Designing a minibinder for a ubiquitin-like protein from Galdieria

An exposed strand edge offers backbone hydrogen bonds to a partner that can lie alongside it, but that partner must also cope with the side chains nearby. On this ubiquitin-like domain-containing protein from Galdieria, those include hydrophobic groups mixed with long, positively charged lysines and an arginine, next to a glycine-rich turn.

Target sequence: MEGLKTEPSTAMSSSLEPNEESKLQITVRDGEGGQMTFRVKKSTKMRKLMSNYCEKQGVAYGTYRFTLDGKRINENDTAETLQMEDGDCIDAFLYQQGGGSRAFGYKSE

Starting minibinder, 75 residues: DFIYAAYKPNPEKYSPRQIYMLIDSYYDIRRLIEAYERKAARGEMTEEDREDYEELLEALEEAERLLREVRRRLQ

The predicted pose of the binder on its target:
């Protein structure tokens, strides 16, 4: 398995301290009223959430644009830098600038 | 490590895509649960692992409930 397991924290697996990061749930709303809820640490890069969402939708990373209260989320943002709280919702929109280049990663995945 | 994703379809409209998303989420949750159970069998579970495992069990129950609801409404 490719296992994108190249974790940045490989050296830190057991060095937790009293101020360890809490986890929170972030909900991504789709255009059909469905919701995908992610549980992440506040330090997790939003790229991980966004790429996982695209993978589950069967499309290439970059196919969706994500917003929090109308403000675009970038891949290096984290729940901490965005000041998100447990249960916050993100909206996912199709990024349509790639029109002819297959915005969907449908059956080729 | 990155945790899990759980899907909740729109209860007013169960499109084929939403059903696929729910099924995919269900199997992802099961896969994670199985990984934790293997870790437990090796005696390697931490307290954080147990908390995560218990949350996954709850997520699995919810996913199973949603799958039953979808099946019932598509008949």

All structures and binding outcomes here are computational predictions, and none has been measured.

In the starting model, binder residues Y4 to K8 form a strand paired with target Q35, T37 and R39. The binder's N-terminal loop covers target F38, V40 and L49, while acids on its two helices meet target K56, K23 and R39. Each variant is built on the best design so far, called the parent, and every change is in the binder.

The first variant is F2H+N10S. In the binder's loops, F2 rests on target F38, V40 and L49, and N10 touches target G33 and hydrogen bonds to the E32 backbone. Versus the parent, F2H+N10S is predicted to bind worse. H2 finds no lasting contact, S10 keeps only G33, and binder Y4 loses its backbone bond to target R39. Uncovering the hydrophobic patch is a likely cost, though either change could be responsible.

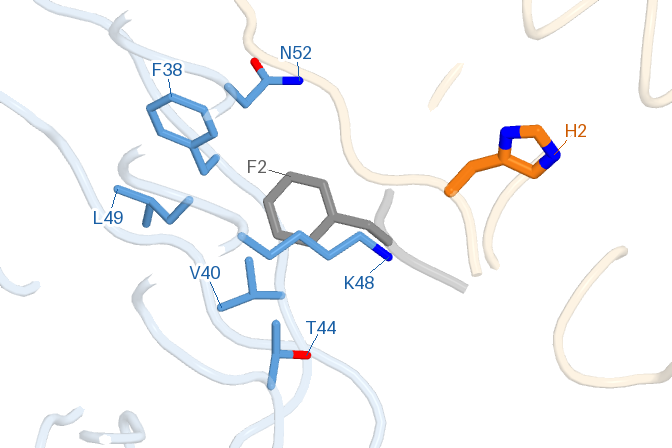
F2H near target F38, V40 and L49, with the old side chain gray, the new one orange and target residues blue. Dashes in these pictures mark polar contacts in a single prediction; a bond that most other predictions lack is treated as absent in the text.

Next is A6T+M21L. Binder A6 pairs with target T37 through its backbone, and M21, in the first helix, lies against target M36, K56 and Q57. Introducing A6T+M21L is expected to raise binding, and this becomes the parent. T6 keeps the backbone bond, L21 touches only K56, and binder I3 gains target F38 and L49. Threonine's preference for strands may help, but its effect cannot be separated from leucine's.

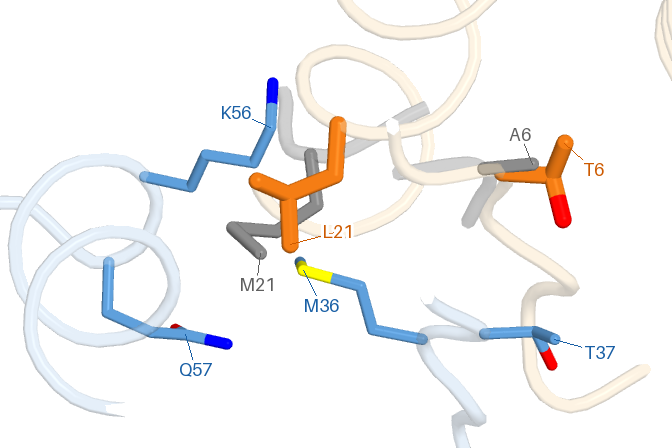
M21L and A6T with target M36, T37, K56 and Q57.

K13M+L21F changes a loop lysine that grazes target E32 and the leucine on target K56. Incorporating the pair reduces predicted affinity. M13 makes no stable contact, F21 meets target M36 and Q57 instead of K56, and binder A5 also loses K56. The ring may be too bulky for this spot, although the lysine replacement could contribute.

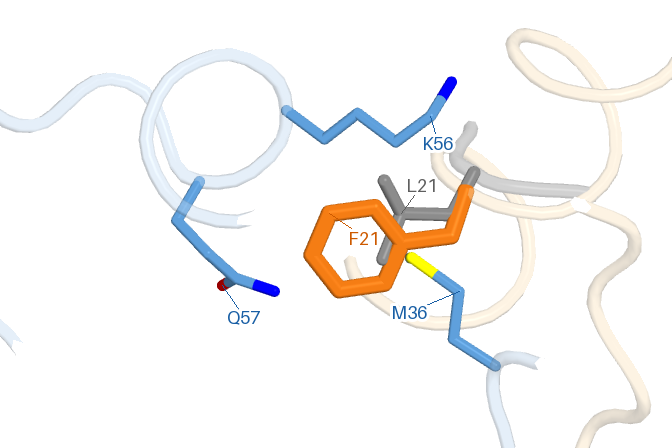
L21F with target M36, K56 and Q57.

The binder's strand is then altered by A5S+T6M, where A5 sits against target M36, F38 and K56, and T6 pairs with target T37. Its modelled grip is thereby loosened. M6 retains the backbone bond, but S5 keeps only F38, and binder I3 loses much of its packing. A hydroxyl may be unwelcome among these nonpolar groups, and methionine may support the strand less well than threonine.

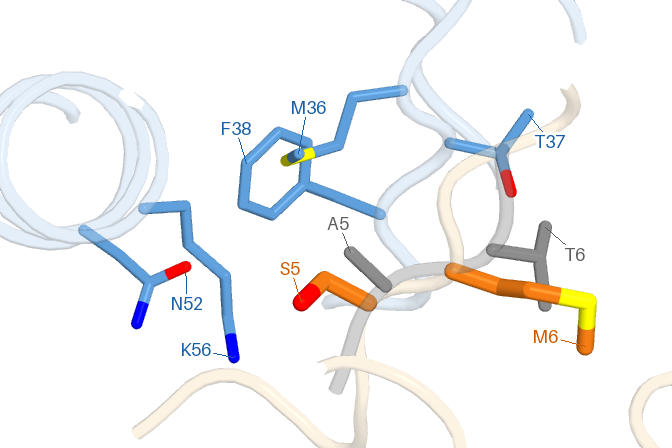
A5S and T6M with target M36, T37, F38 and K56.

In I3M+A63T, the original isoleucine touches target F38, V40, K48 and L49, while A63, in the second helix, has no steady partner. Versus the parent, this variant is computed to bind better, and both changes are carried forward. M3 keeps those contacts and adds target N52, while T63 stays off the interface. Methionine's longer, flexible chain plausibly fits the patch better, though an indirect effect of T63 remains possible.

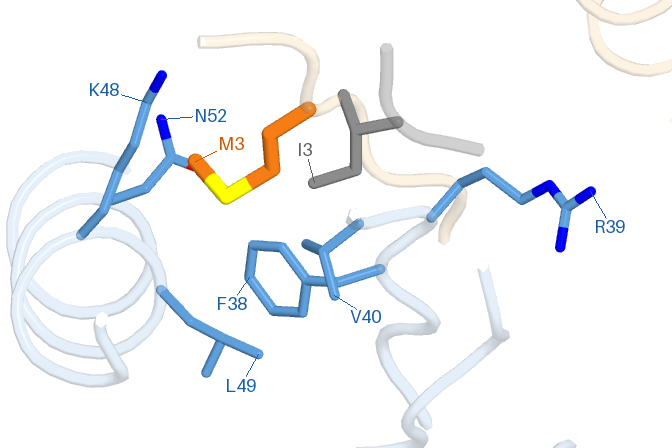
I3M with target F38, V40, K48, L49 and N52.

M3Q replaces that methionine, which spans target F38, V40, K48, L49 and N52, with an amide of similar length. Introducing it lowers predicted binding. Q3 holds on to just V40 and K48. Since reach is about the same, the position probably needs a nonpolar side chain to cover F38 and L49.

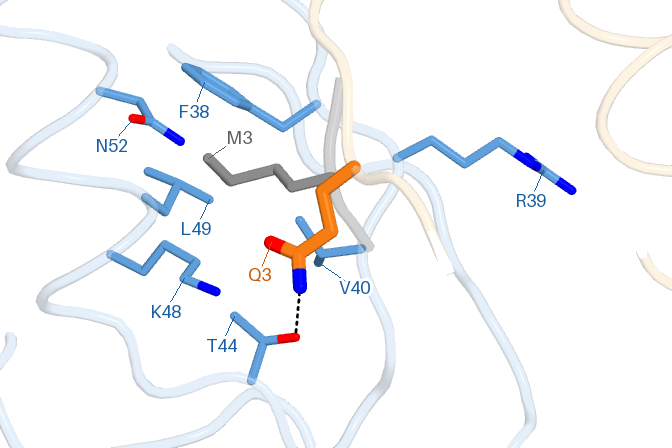
M3Q with target F38, V40, K48 and L49.

D1W changes the binder's first residue, which has a backbone hydrogen bond with target K48. Incorporating D1W is predicted to reduce affinity. W1 leans on K48 without that bond, and binder F2 loses its contact with target K23. A large ring may disturb how the N-terminal loop lies.

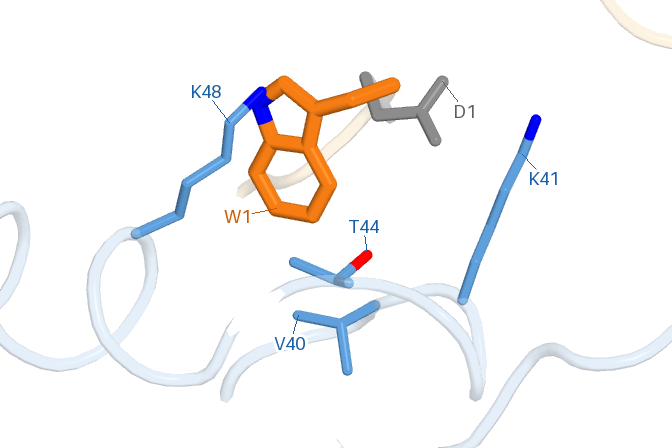
D1W with target K41, T44 and K48.

The binder is next altered by M3W+Y20W. M3 covers the target's hydrophobic patch, and Y20, in the first helix, only brushes target K56. The computed grip weakens. W3 reaches target F38, V40, K48 and N52 but misses L49, and W20 has no persistent contact. A rigid ring may follow this surface less well than methionine, though the two changes are not tested separately.

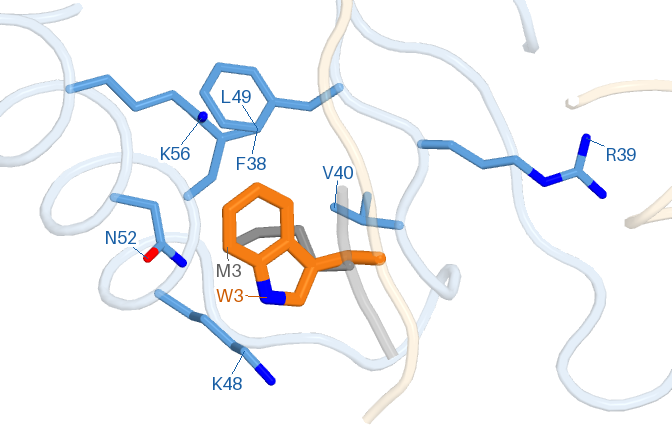
M3W with target F38, V40, L49 and N52.

Y7Q+P16K replaces a strand tyrosine lying over target G34, Q35 and M36, and a first-helix proline with no regular contact. Versus the parent, it is predicted to bind far worse. Neither new residue engages the target, and the binder shifts, losing the hydrogen bonds from its K8 to target Q35 and its N10 to target E32. Glycine leaves backbone exposed for a flat ring to cover, so Y7 may anchor this end of the strand. Losing the proline could also matter.

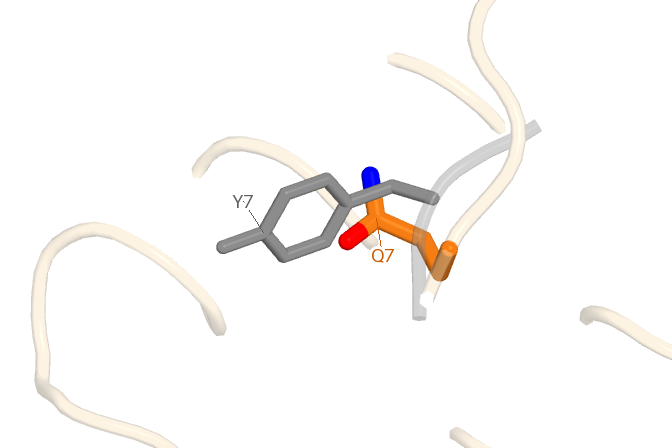
Y7Q, with the old binder laid onto the new pose and no target residue close enough to draw.

P9R changes the loop proline just past the binder's strand, which lightly touches target G34. Introducing it is expected to lower binding sharply. R9 hydrogen bonds to the backbone of target G33, but binder K8 loses its pairing with target Q35, and binder N10 lets go of target E32 and G33. Proline's rigidity probably holds its neighbours in place, a job that its own slight contact does not reveal.

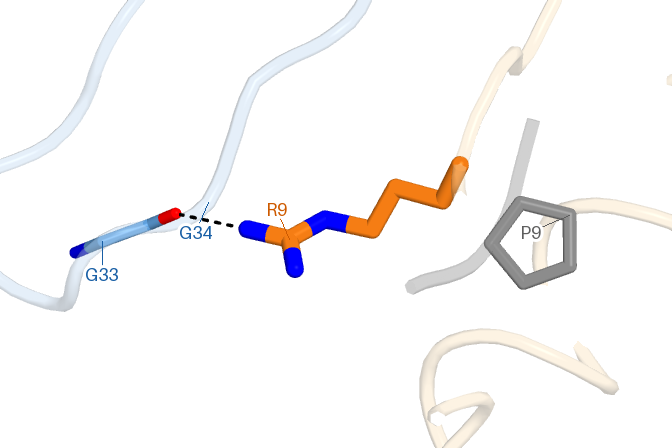
P9R with target G33 and G34, the old binder laid onto the new pose.

In K8R+Q18K, the original lysine pairs with the backbone of target Q35, and Q18, in the first helix, skims target E32 and G34. Incorporating both greatly reduces modelled affinity. Yet R8 keeps the backbone bond, and K18 gains a salt bridge to target D30. The contacts do not explain the drop.

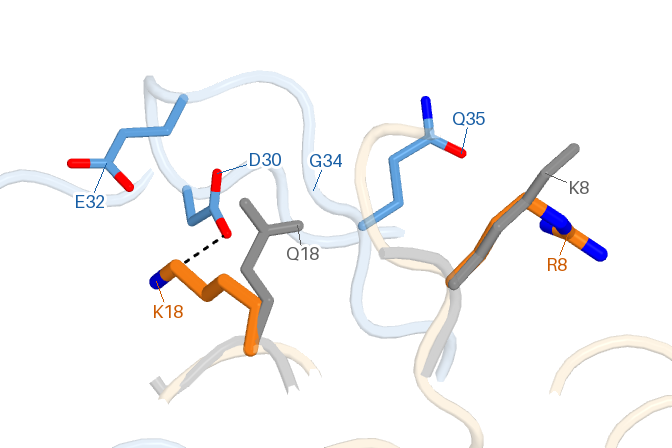
Q18K and K8R with target D30, E32, G34 and Q35.

The binder is then altered by D1S, at the residue that has a backbone bond with target K48. Its predicted grip stays about as it was, and the parent is retained. S1 makes only glancing contact with target T44 and K48. The aspartate thus seems dispensable, which suggests that tryptophan's trouble here is its own bulk or hydrophobicity.

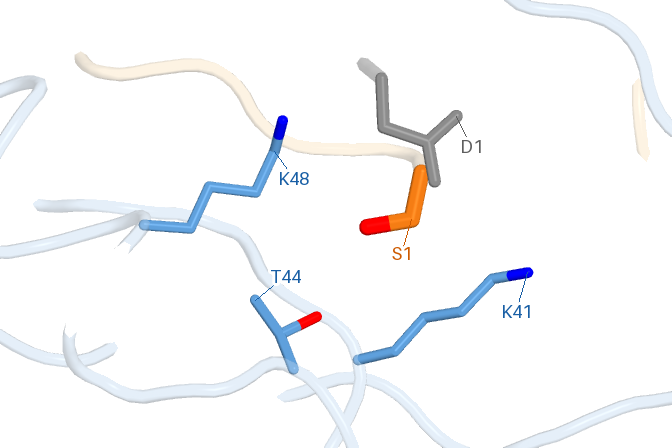
D1S with target K41, T44 and K48.

F2I+Y7H changes F2, which in this parent rests on target K23, and the tyrosine over target G34, Q35 and M36. Versus the parent, it is computed to bind far worse. I2 takes over the hydrophobic patch, binder M3 moves to target R39, and H7 keeps only M36. The rearranged loop may be costly, but this is also another steep fall that accompanies the loss of Y7.

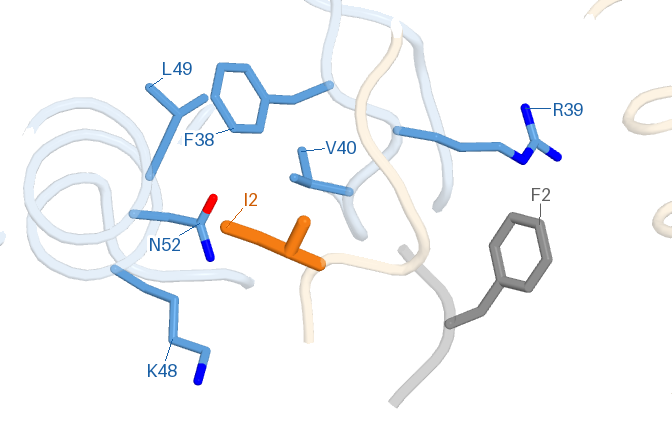
F2I with target F38, V40, K48, L49 and N52, the old binder laid onto the new pose.

Q18N+D24Y alters the first helix, where Q18 grazes target E32 and G34, and D24 forms a salt bridge with target K56. Introducing the pair leaves predicted binding roughly intact, and it is not carried forward. N18 hydrogen bonds to E32, while Y24 lies against K56 and hydrogen bonds to target E55. These gains may offset the lost salt bridge.

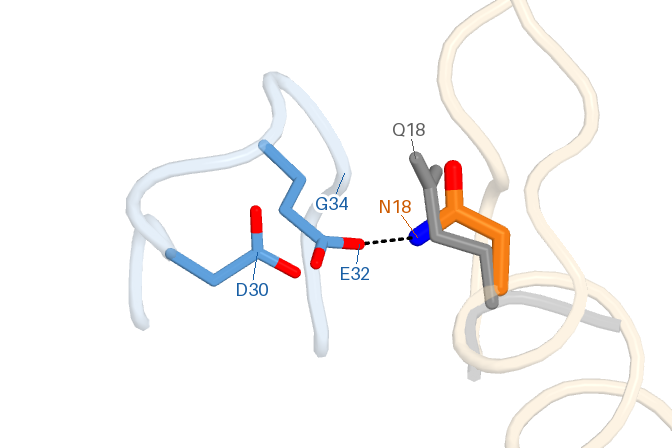
Q18N with target D30, E32 and G34.

Y4A+D28V replaces a strand tyrosine that both lies against target R39 and pairs with its backbone, plus a first-helix aspartate bridged to target K56. Incorporating them is predicted to reduce affinity severely. A4 keeps only faint contacts, without the backbone bond, and V28 does not engage the target. Either loss could matter, and the ring may help hold the strand in position for pairing.

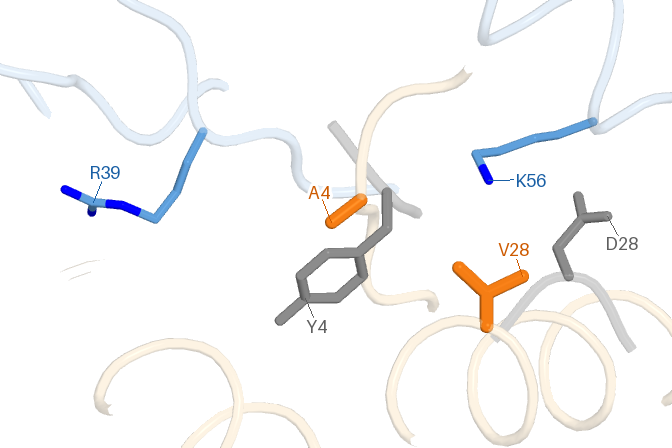
Y4A and D28V with target R39 and K56.

The binder's second helix is altered by E55S, at a glutamate that touches target R39 and forms a salt bridge with it. The modelled grip is thereby tightened, and this becomes the parent. S55 still touches R39 and now hydrogen bonds to it. Binder D52 already pairs with that arginine, so a short polar group may serve without the cost of immobilizing and desolvating another acid.

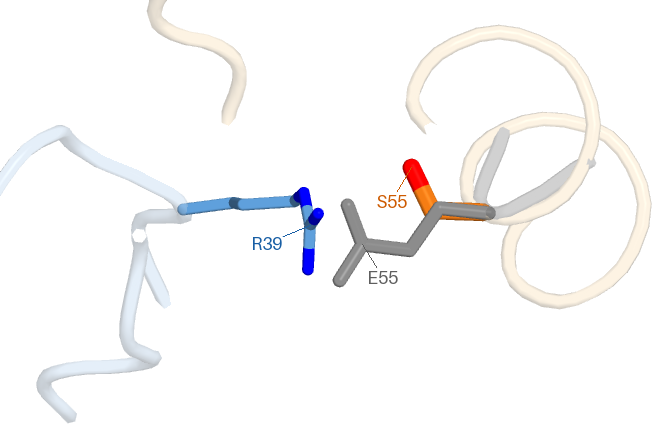
E55S with target R39, the old binder laid onto the new pose.

S25V+E37R changes two first-helix residues with no consistent target contact. Versus the parent, it is expected to bind about equally well, so the parent stays. V25 meets target K56, R37 remains unengaged, and binder D1 loses a salt bridge to target K41. The gain and loss may cancel, or both may be minor.

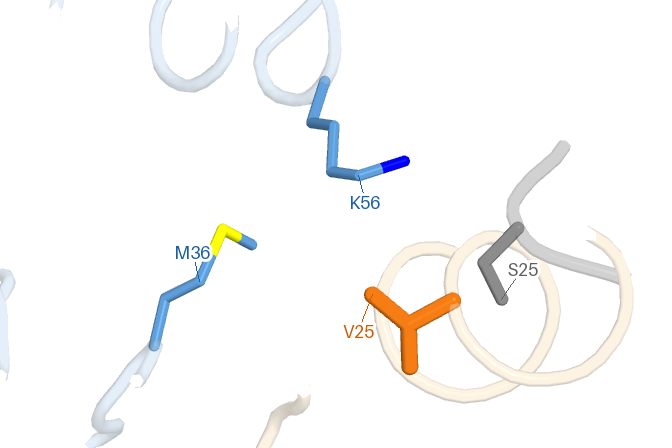
S25V with target M36 and K56.

The best design overall carries I3M+A6T+M21L+E55S+A63T and is predicted to bind far better than the start, with a confidently modelled interface.

Final sequence: DFMYATYKPNPEKYSPRQIYLLIDSYYDIRRLIEAYERKAARGEMTEEDREDYESLLEALEETERLLREVRRRLQ

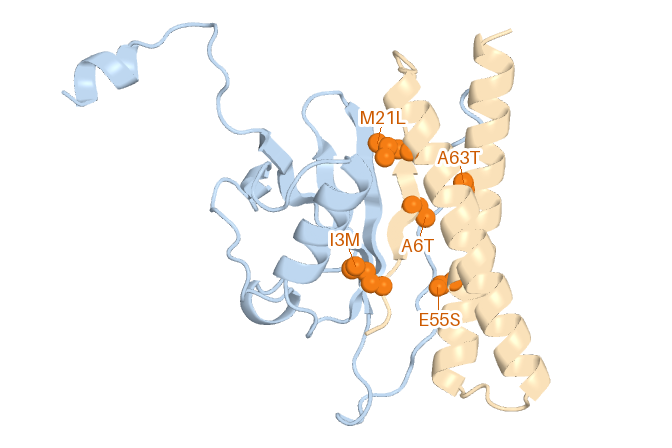
The final complex, with the target pale blue, the binder pale orange and side chains that differ from the start as orange spheres.

For this target, the predictions favor a binder strand whose positions 4, 6 and 8 pair with target R39, T37 and Q35. Its side chains appear to matter too: tyrosine at 4 against target R39, a small nonpolar alanine at 5, and tyrosine at 7 across target G34 to M36, followed by proline at 9. Binder position 3 does best with a flexible hydrophobic chain, methionine, over target F38, V40 and L49. Threonine at 6 and leucine at 21 are favored as a pair.

Around that core, the best model places binder D24 and D28 against target K56, binder E48 and D52 among target K23, K41 and R39, and a small polar serine at binder position 55. The predictions argue against a polar amide at 3, tryptophan at 1 and arginine in place of P9. Less certainly, because the changes come in pairs, they discourage large rings at 3 or 21, serine at 5, K8R+Q18K and the loss of either strand tyrosine. They give little reason to trade strand pairing or hydrophobic cover for an extra polar contact.